A protein surface rich in glutamate poses an awkward chemical problem. Its carboxylates are well solvated, and a binder that covers them has to repay the cost of displacing water while also fitting the nonpolar groups nearby. The site studied here, on a SprT-like domain-containing protein from Bacillota, was such a surface.

Target sequence: MKKVNVLGTTYTVKERNEKSDSKLKECEGYCDPTIKVCVVDDMKDAEKNFSSKDDLNKFKKKVTRHELIHAFLYESGLGENSWAWNEEIVDWLAYQFPKLAQAFKEAGCFE

The starting design was a helical minibinder of 82 residues: MTFEEQADELTARSREAHARYLATGELDDEAAAELIRALAELRRQHSPSEGPLIRRIGKAARNILWALDKRGVDTDEFESVR

Folding the sequences together gives this model.
């Protein structure tokens, strides 16, 4: 369990599984901004899907970024009614973020 | 066919193919790729308004995509599904 500051609001990031959290039957993670929680599947039941433990951990990190992006959107006023609340673009950003951050550093605009 | 009916049908086909792959190692690579394309297209057509179903579609597509990855199939066209 980790605590993350999202634009002045503290969110709790938790790992769960389908047995303890039935919402994970239909997704790999979710963000509930009403209780300020991000839940990520621990992927223990999906280990066979991955070629290595490192690949599994990279995916869990991607899912965590995905849910935190939803938290940031919500805390910015860009909730579920916003065009920005879009699974395709959030997935893209979550997946590409390490490369995107590196590009910003190289261009001198990360900060 | 409604979005929900299409999602149910495609995700069921994906789950069956993935379960068969995990149990036997068998997968029709071309049929799997077509299924991912159909799932990705359905997701694109209905985002952002269909949240829970969009999440289910993505999960189903990724499971098959990872199976293709493990089989050594070129999956570069599916970058947006990851």
């Amino acid at each position: 369990m980790k605590k993350v500051n999202v634009l002045g609001t503290t969110y709790t990031v938790k790992e769960r599984n389908e047995k303890s959290d039935s919402k994970l039957k239909e997704c790999e993670g979710y963000c509930d901004p009403t209780i300020k929680v991000c839940v990520v599947d621990d992927m223990k039941d999906a280990e066979k899907n991955f070629s290595s433990k490192d690949d599994l951990n990279k995916f869990k990190k991607k899912v965590t970024r995905h849910e935190l992006i939803h938290a940031f959107l919500y805390e910015s006023g860009l909730g579920e009614n916003s065009w920005a609340w879009n699974e395709e673009i959030v997935d893209w950003l979550a997946y590409q973020f390490p490369k995107l951050a590196q590009a910003f550093k190289e261009a001198g605009c990360f900060e | 066919m409604t979005f929900e009916e299409q999602a149910d049908e495609l995700t069921a086909r994906s789950r069956e193919a993935h379960a068969r792959y995990l149990a036997t190692g068998e997968l029709d690579d071309e049929a799997a790729a077509e299924l991912i394309r159909a799932l990705a297209e359905l997701r694109r057509q209905h985002s952002p308004s269909e949240g829970p179903l969009i999440r289910r579609i993505g999960k189903a597509a990724r499971n098959i995509l990872w199976a293709l990855d493990k089989r050594g199939v070129d999956t570069d066209e599916f970058e947006s599904v990851r």

All structures and all changes in binding were computed, and none was checked by experiment. Each trial made substitutions in the working design, meaning the best binder up to that point, and was compared with it. Residues belong to the binder unless marked as the target's.

The first trial combined R62->L and E79->A. R62, on helix 3, formed salt bridges with target E28 and D91 and lay against target F59, close to the like charge of target K62. Loop residue E79 rested on target Y95. The prediction for the pair was that binding went sharply down. No reliable bound arrangement emerged. Losing the arginine's salt bridges was a plausible cause, although the two substitutions could not be separated.

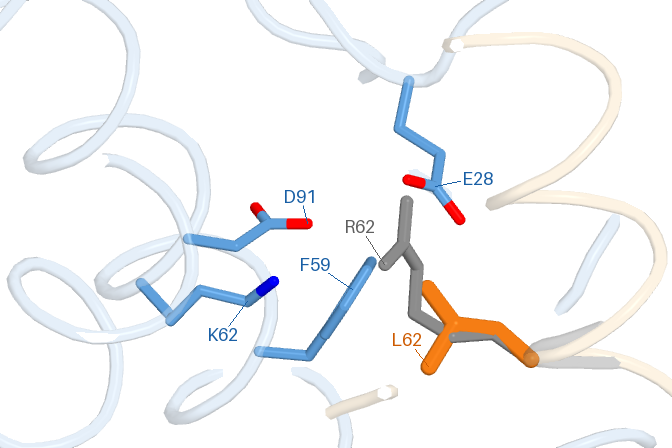
R62->L near target E28, F59, K62 and D91, with the old side chain in gray, the new one in orange and target residues in blue. Here and below, any dashes link polar atoms that lie close in one sampled model; the text goes by what most predictions agree on, which may be fewer bonds.

Trial 2 made S47->K, P48->D, R55->L and R56->Q. Loop residue S47 had no steady partner, and P48, on helix 3, grazed target W85. Further along that helix, R55 paired with target E67 and E87, lay against target C27, and hydrogen-bonded to target H70 and the backbone of target G29. R56 held target E26 through both side chain and backbone. Applied to this binder, the set was predicted to be highly detrimental. The variant could not be placed with confidence, perhaps because it had lost cations facing the glutamates.

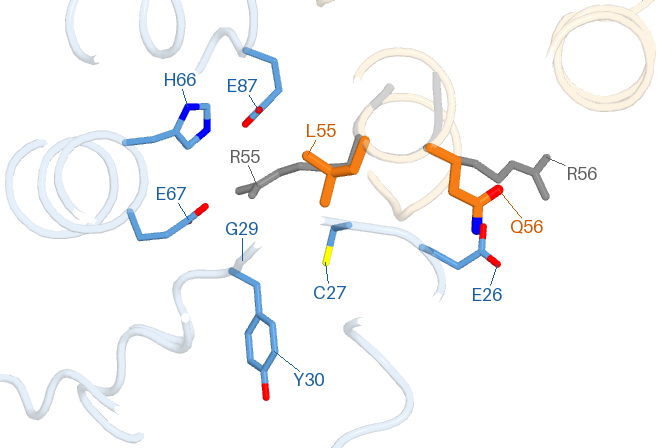
R55->L and R56->Q near target E26, C27, E67 and E87.

Trial 3 concerned R55->L alone, replacing the arginine that bridged target E67 and E87. This substitution worsened modelled binding greatly, again leaving no dependable complex. Leucine offers neither a charge nor a side-chain hydrogen bond donor, so it probably left those carboxylates uncompensated.

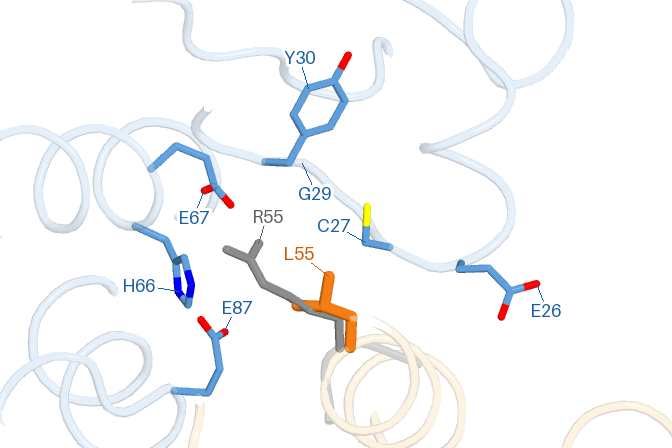
R55->L among target C27, G29, E67 and E87.

Trial 4 made R15->H on helix 1, where the arginine formed a salt bridge with target E26. For predicted binding, the change was inconsequential, and it was not kept. Histidine made no steady contact. The bridge was apparently dispensable, possibly because R56 also engaged that glutamate.

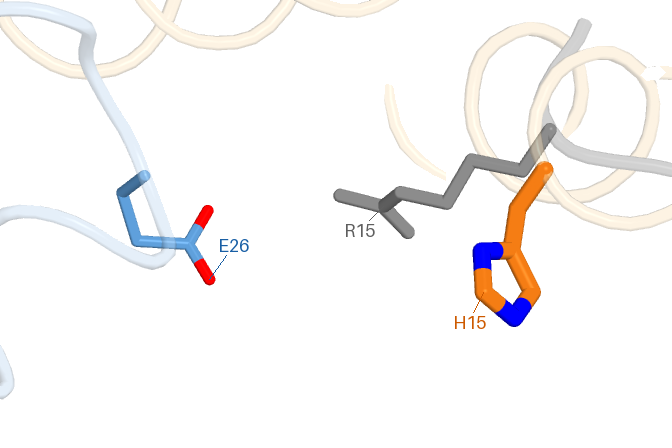
R15->H beside target E26.

Trial 5 paired I54->Y with R56->N on helix 3. I54 had leaned on target E87, while R56 had gripped target E26. In a word, the computed result was worse, and by a wide margin. No trustworthy pose was found. The bulkier tyrosine may have crowded the interface, or asparagine, a poor helix former, may have unsettled the backbone.

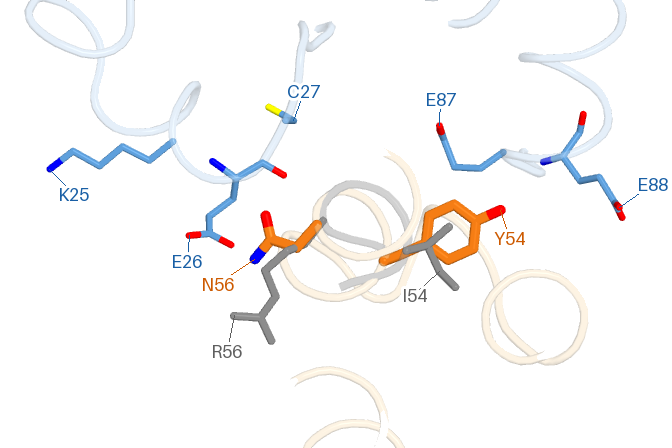
I54->Y and R56->N near target E26, E87 and E88.

Trial 6 brought together S47->K, R55->K, R56->M and W66->F. S47 was unengaged, the arginines faced target E67, E87 and E26, and W66, on helix 3, lay against target N49, F50 and F59. Here the computed call was that binding stayed about flat, so the starting design remained in use. K55 retained the salt bridges, M56 kept the backbone hydrogen bond to target E26, and F66 covered the same residues as tryptophan. K47 found no partner, and R15 lost its bridge. Preserving a cation at 55 and a ring at 66 seemingly preserved much of the useful chemistry.

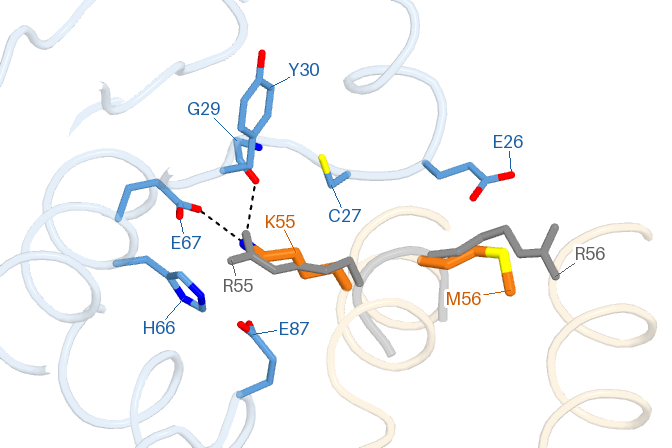
R55->K and R56->M near target E26, H66, E67 and E87.

Trial 7 joined R55->K, at the position between target E67 and E87, with K70->L. Late in helix 3, K70 had touched target N49 and hydrogen-bonded to the backbone of target K48. In this binder, the pair was predicted to be beneficial, and both substitutions entered the working design. K55 kept the salt bridges and the bond to target G29, but hydrogen-bonded to target H66 in place of target H70. L70 settled against target N49 and S51. Either the shorter cation or the new nonpolar contact might have supplied the gain.

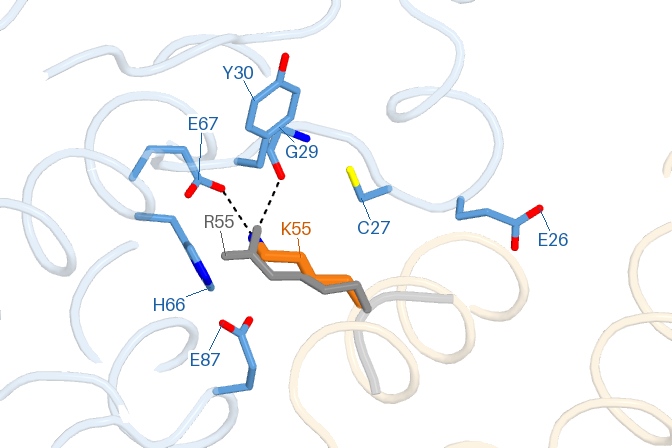
R55->K among target G29, H66, E67 and E87.

Consider trial 8, which made R15->N, R62->N, W66->M and E79->Y. R15 had paired with target E26, and R62 with target E28 and D91. W66 now reached target M43 as well as its earlier neighbours, and E79 hydrogen-bonded to target Y95. The combination severely weakened modelled binding. With no credible complex to inspect, lost salt bridges and lost aromatic packing were both possible explanations.

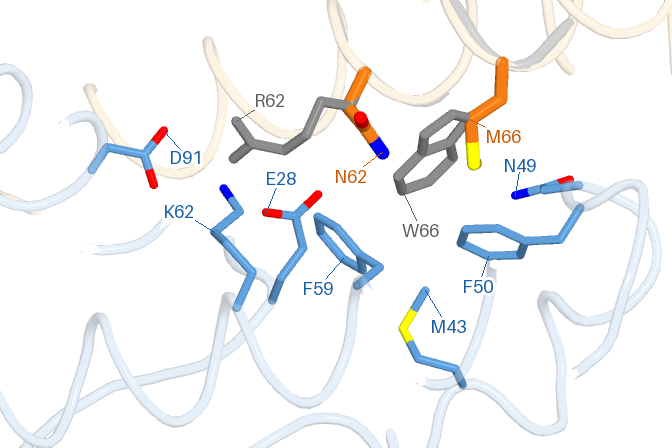
W66->M and R62->N near target E28, F50, F59 and D91.

Trial 9 made K55->Y, G58->F, E79->V and R82->K. K55 bridged target E67 and E87, and G58, on the same helix, brushed target E28. E79 and the terminal R82 both contacted target Y95, with the R82 backbone also bonding to target K62. For expected binding, this set was very harmful, and the bound geometry became uncertain. Large rings in place of a cation and a glycine probably spoiled both charge pairing and fit.

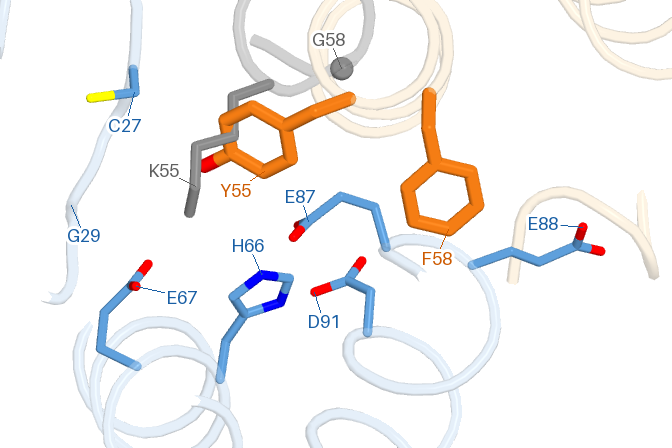
K55->Y and G58->F near target H66, E67, E87 and D91.

Trial 10 combined R44->N and K59->E. R44, on helix 2, only skimmed target E88. K59, on helix 3, paired with target E18, bonded to the backbones of target L24 and C27, and lay along target E28. Summed up briefly, the prediction was much worse, with no convincing pose. Charge reversal at 59 was the likelier culprit, since glutamate would repel the nearby acids and cannot donate to backbone carbonyls.

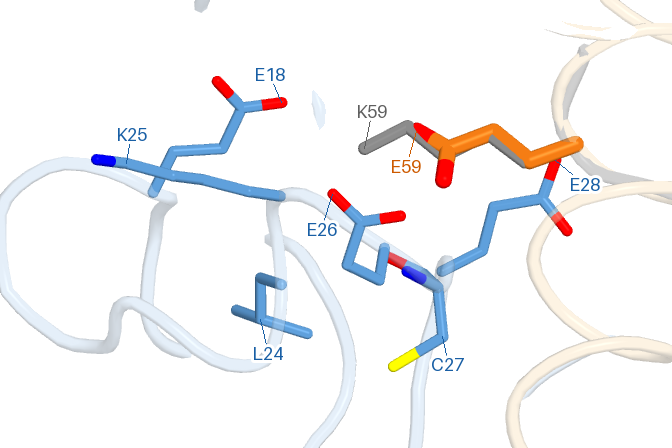
K59->E near target E18, L24, C27 and E28.

Trial 11 isolated W66->F, at the ring lying against target M43, N49, F50 and F59. The call was that predicted binding held roughly level, and tryptophan stayed. Phenylalanine kept all those neighbours except target M43, while elsewhere H46 lost a hydrogen bond to target N86. The smaller ring appeared sufficient for this patch.

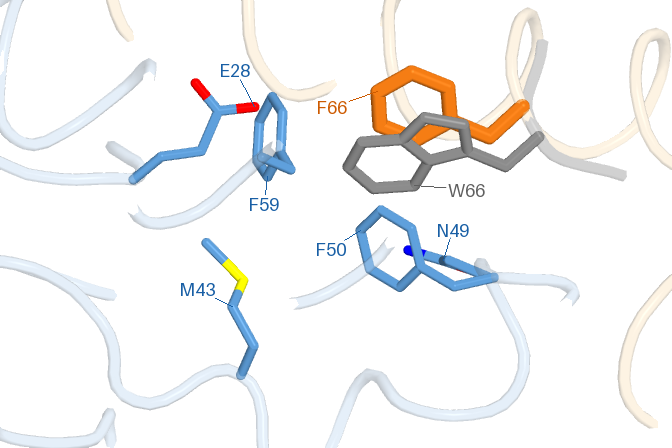
W66->F against target M43, N49, F50 and F59.

Trial 12 isolated R56->M, replacing an arginine that formed a salt bridge with target E26. Applied to the working design, it was predicted to be neutral and was not adopted. Methionine still lay against the glutamate and kept the backbone hydrogen bond, suggesting that charge mattered little at this position.

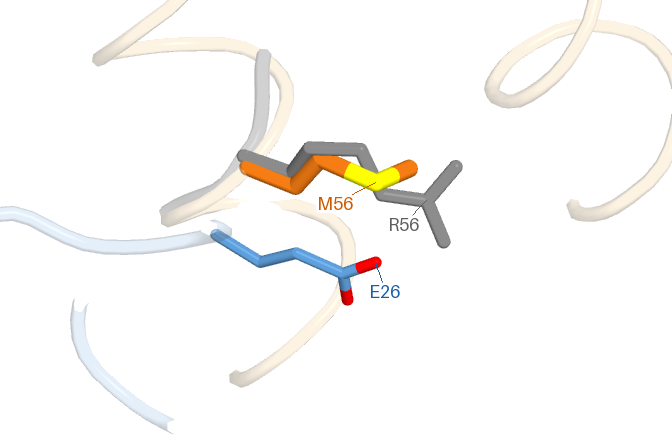
R56->M beside target E26.

Trial 13 made H46->N, K55->E, R56->M and R62->Y. Loop residue H46 had bonded to target N86. K55 had paired with target E67 and E87, R56 with target E26, and R62 with target E28 and D91. Together these substitutions worsened computed binding drastically, and no well-defined complex remained. An acid placed between target glutamates was an obvious suspect, though the other changes may have contributed.

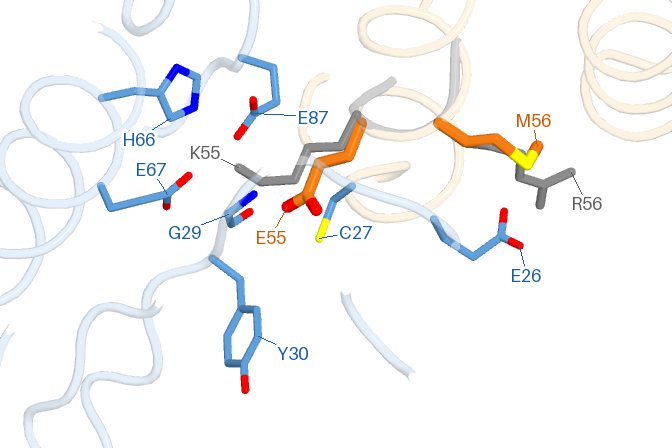
K55->E and R56->M near target E26, E67 and E87.

Trial 14 made S47->K, N63->R, W66->F and S80->F. Neither loop serine had a steady contact. N63, on helix 3, hydrogen-bonded to target N49, and W66 covered the patch around target F50. For predicted binding, the set was strongly beneficial, and all four were carried forward. F80 packed against target W92 and Q96, and F66 held target N49, F50 and F59. K47 grazed target W83, as R63 did target E18 and N49. Elsewhere, R43 gained packing with target E88 and H46 reached the backbone of target E87, while some earlier hydrogen bonds disappeared. Burial of new surface by F80 was an attractive explanation, but only W66->F had been tested alone, with little effect.

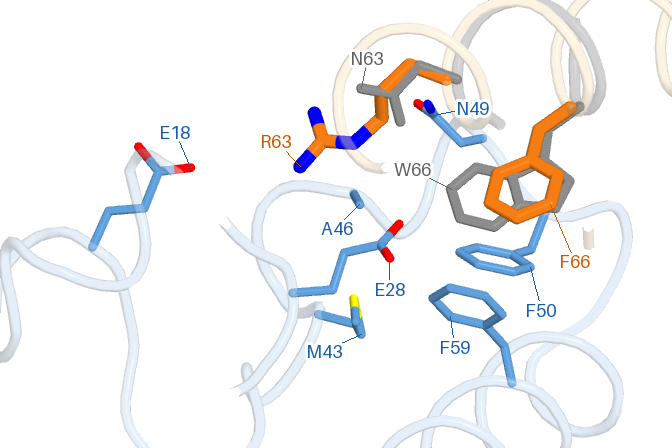
W66->F and N63->R near target E18, N49, F50 and F59.

Trial 15 made S14->L on helix 1, where serine had no lasting contact with the target. The one-word prediction was better, and L14 joined the working design. Leucine made no steady contact either. Elsewhere, R63 gained a salt bridge to target E28, and H46 and E79 recovered hydrogen bonds to target N86 and Y95. Meanwhile R62 let go of target D91, F66 of target F59, and L70 of target S51. These exchanges did not clearly explain the gain; leucine may have stabilized the binder's own helix.

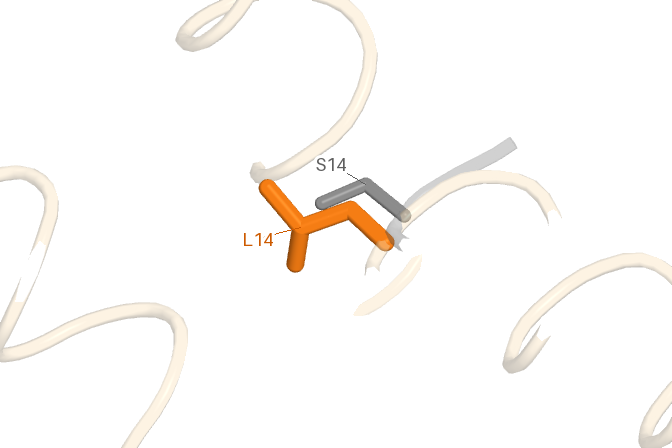
S14->L, with no target residue close enough to be drawn.

Trial 16 combined I54->R, K55->Q, R56->D and E79->M. The old residues had contacted target E87, E67, E26 and Y95, respectively. The computed verdict was that binding fell steeply, and the binder had no secure placement. Removing the charge at 55 while setting an aspartate beside target E26 probably undermined the electrostatic match.

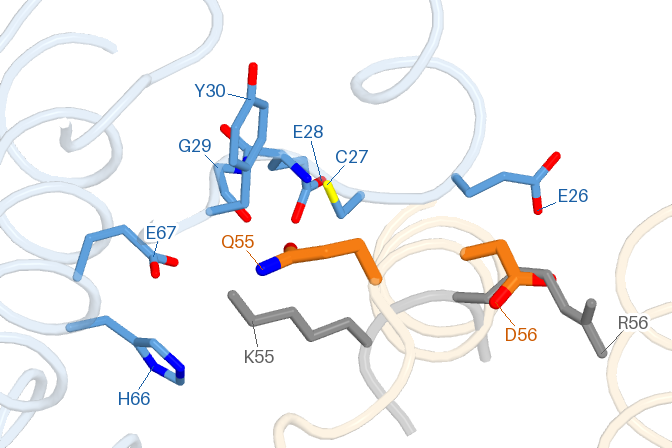
K55->Q and R56->D near target E26, C27 and E67.

Trial 17 made R44->E, K55->R, R56->M and R62->F. R44 lay at the edge of target E88, K55 and R56 paired with target E67 and E26, and R62 bridged to target E28 while resting on target F59. In this setting, the combination was expected to be very detrimental to binding, and it gave no reliable structure. Since R55 and M56 had been tolerated earlier, suspicion fell on the new acid at 44 and the lost cation at 62.

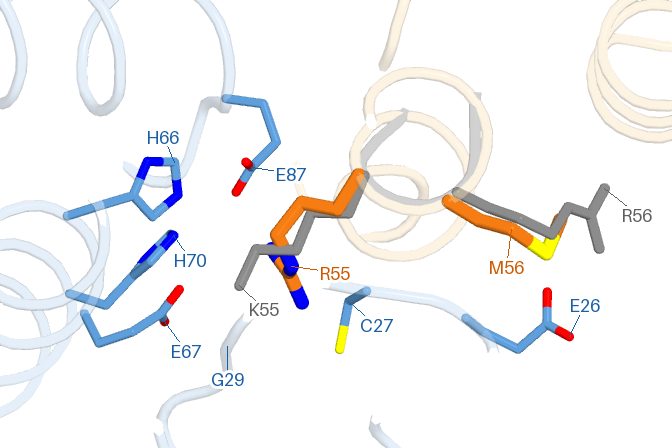
K55->R and R56->M near target E26, E67, H70 and E87.

Take trial 18, with H46->F, R56->E, K59->T and R82->K. H46 had engaged target N86 and E87, R56 and K59 had paired with target E26 and E18, and the R82 backbone had bonded to target K62. The set made modelled binding far poorer. New contacts could not be assigned, but a more negative helix 3 would plausibly be repelled by the target's acidic rim.

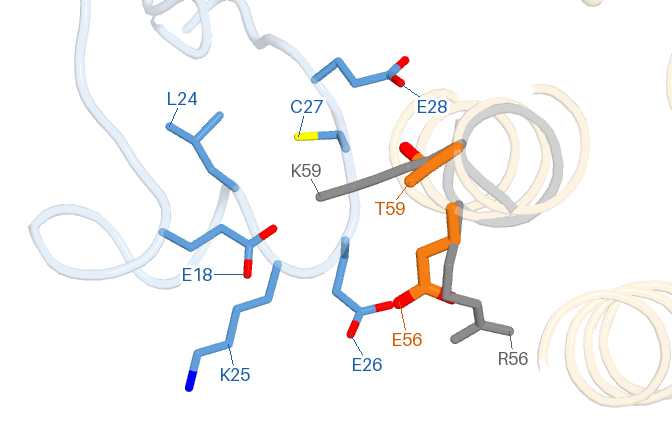
K59->T and R56->E near target E18, E26 and E28.

Trial 19 made K55->V alone. The lysine had paired with target E67, bonded to the backbone of target G29, and lain against target C27 and E87. For predicted binding, valine was harmful, so lysine stayed. V55 kept the packing but lost the salt bridge and hydrogen bond, suggesting that nonpolar contact alone could not replace the charged tip.

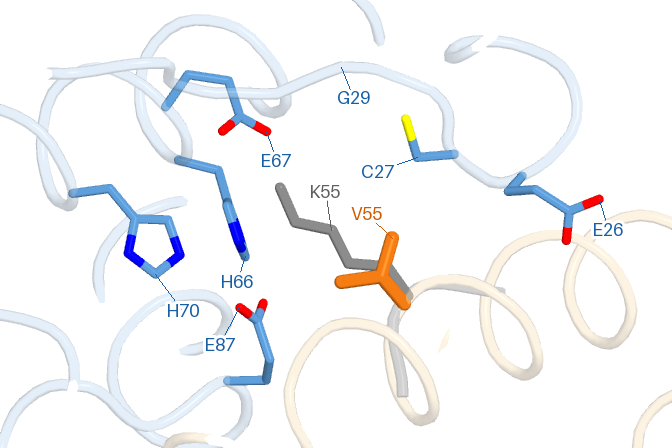
K55->V among target C27, G29, E67 and E87.

The best design overall was the one from trial 15, carrying S14->L, S47->K, R55->K, N63->R, W66->F, K70->L and S80->F. It was predicted to bind far better than the start, with a confidently modelled interface.

Final sequence: MTFEEQADELTARLREAHARYLATGELDDEAAAELIRALAELRRQHKPSEGPLIKRIGKAARRILFALDLRGVDTDEFEFVR

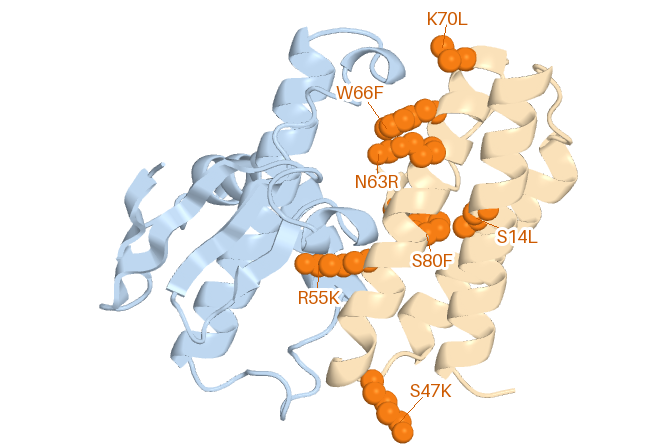
The whole final complex, with the target in pale blue, the binder in pale orange and side chains that differ from the start as orange spheres.

The predictions favored a binder that presented long, positively charged side chains from helix 3 to the target's glutamates. The clearest case was position 55, where lysine or arginine reached target E67 and the backbone of target G29, and where leucine and valine each did harm. Lysine at 59, facing target E18, and arginine at 62, facing target E28, also appeared important, although they were replaced only alongside other residues. R63 added a further bridge to target E28. Charge at 15 or 56 was dispensable, with methionine at 56 preserving the backbone contact.

Around this charged centre, the favored designs kept I54 against target E87, H46 beside target N86, and E79 on target Y95. An aromatic ring at 66, either tryptophan or phenylalanine, suited target N49 and F50. Leucine at 70 and phenylalanine at 80 arrived within improving combinations, while leucine at 14 helped without any steady target contact. The predictions argued against nonpolar residues at 55 and, less directly, against stripping the cation from 59 or 62, crowding 54 or 58 with large rings, or putting acids at 55, 56 or 59, opposite the target's own.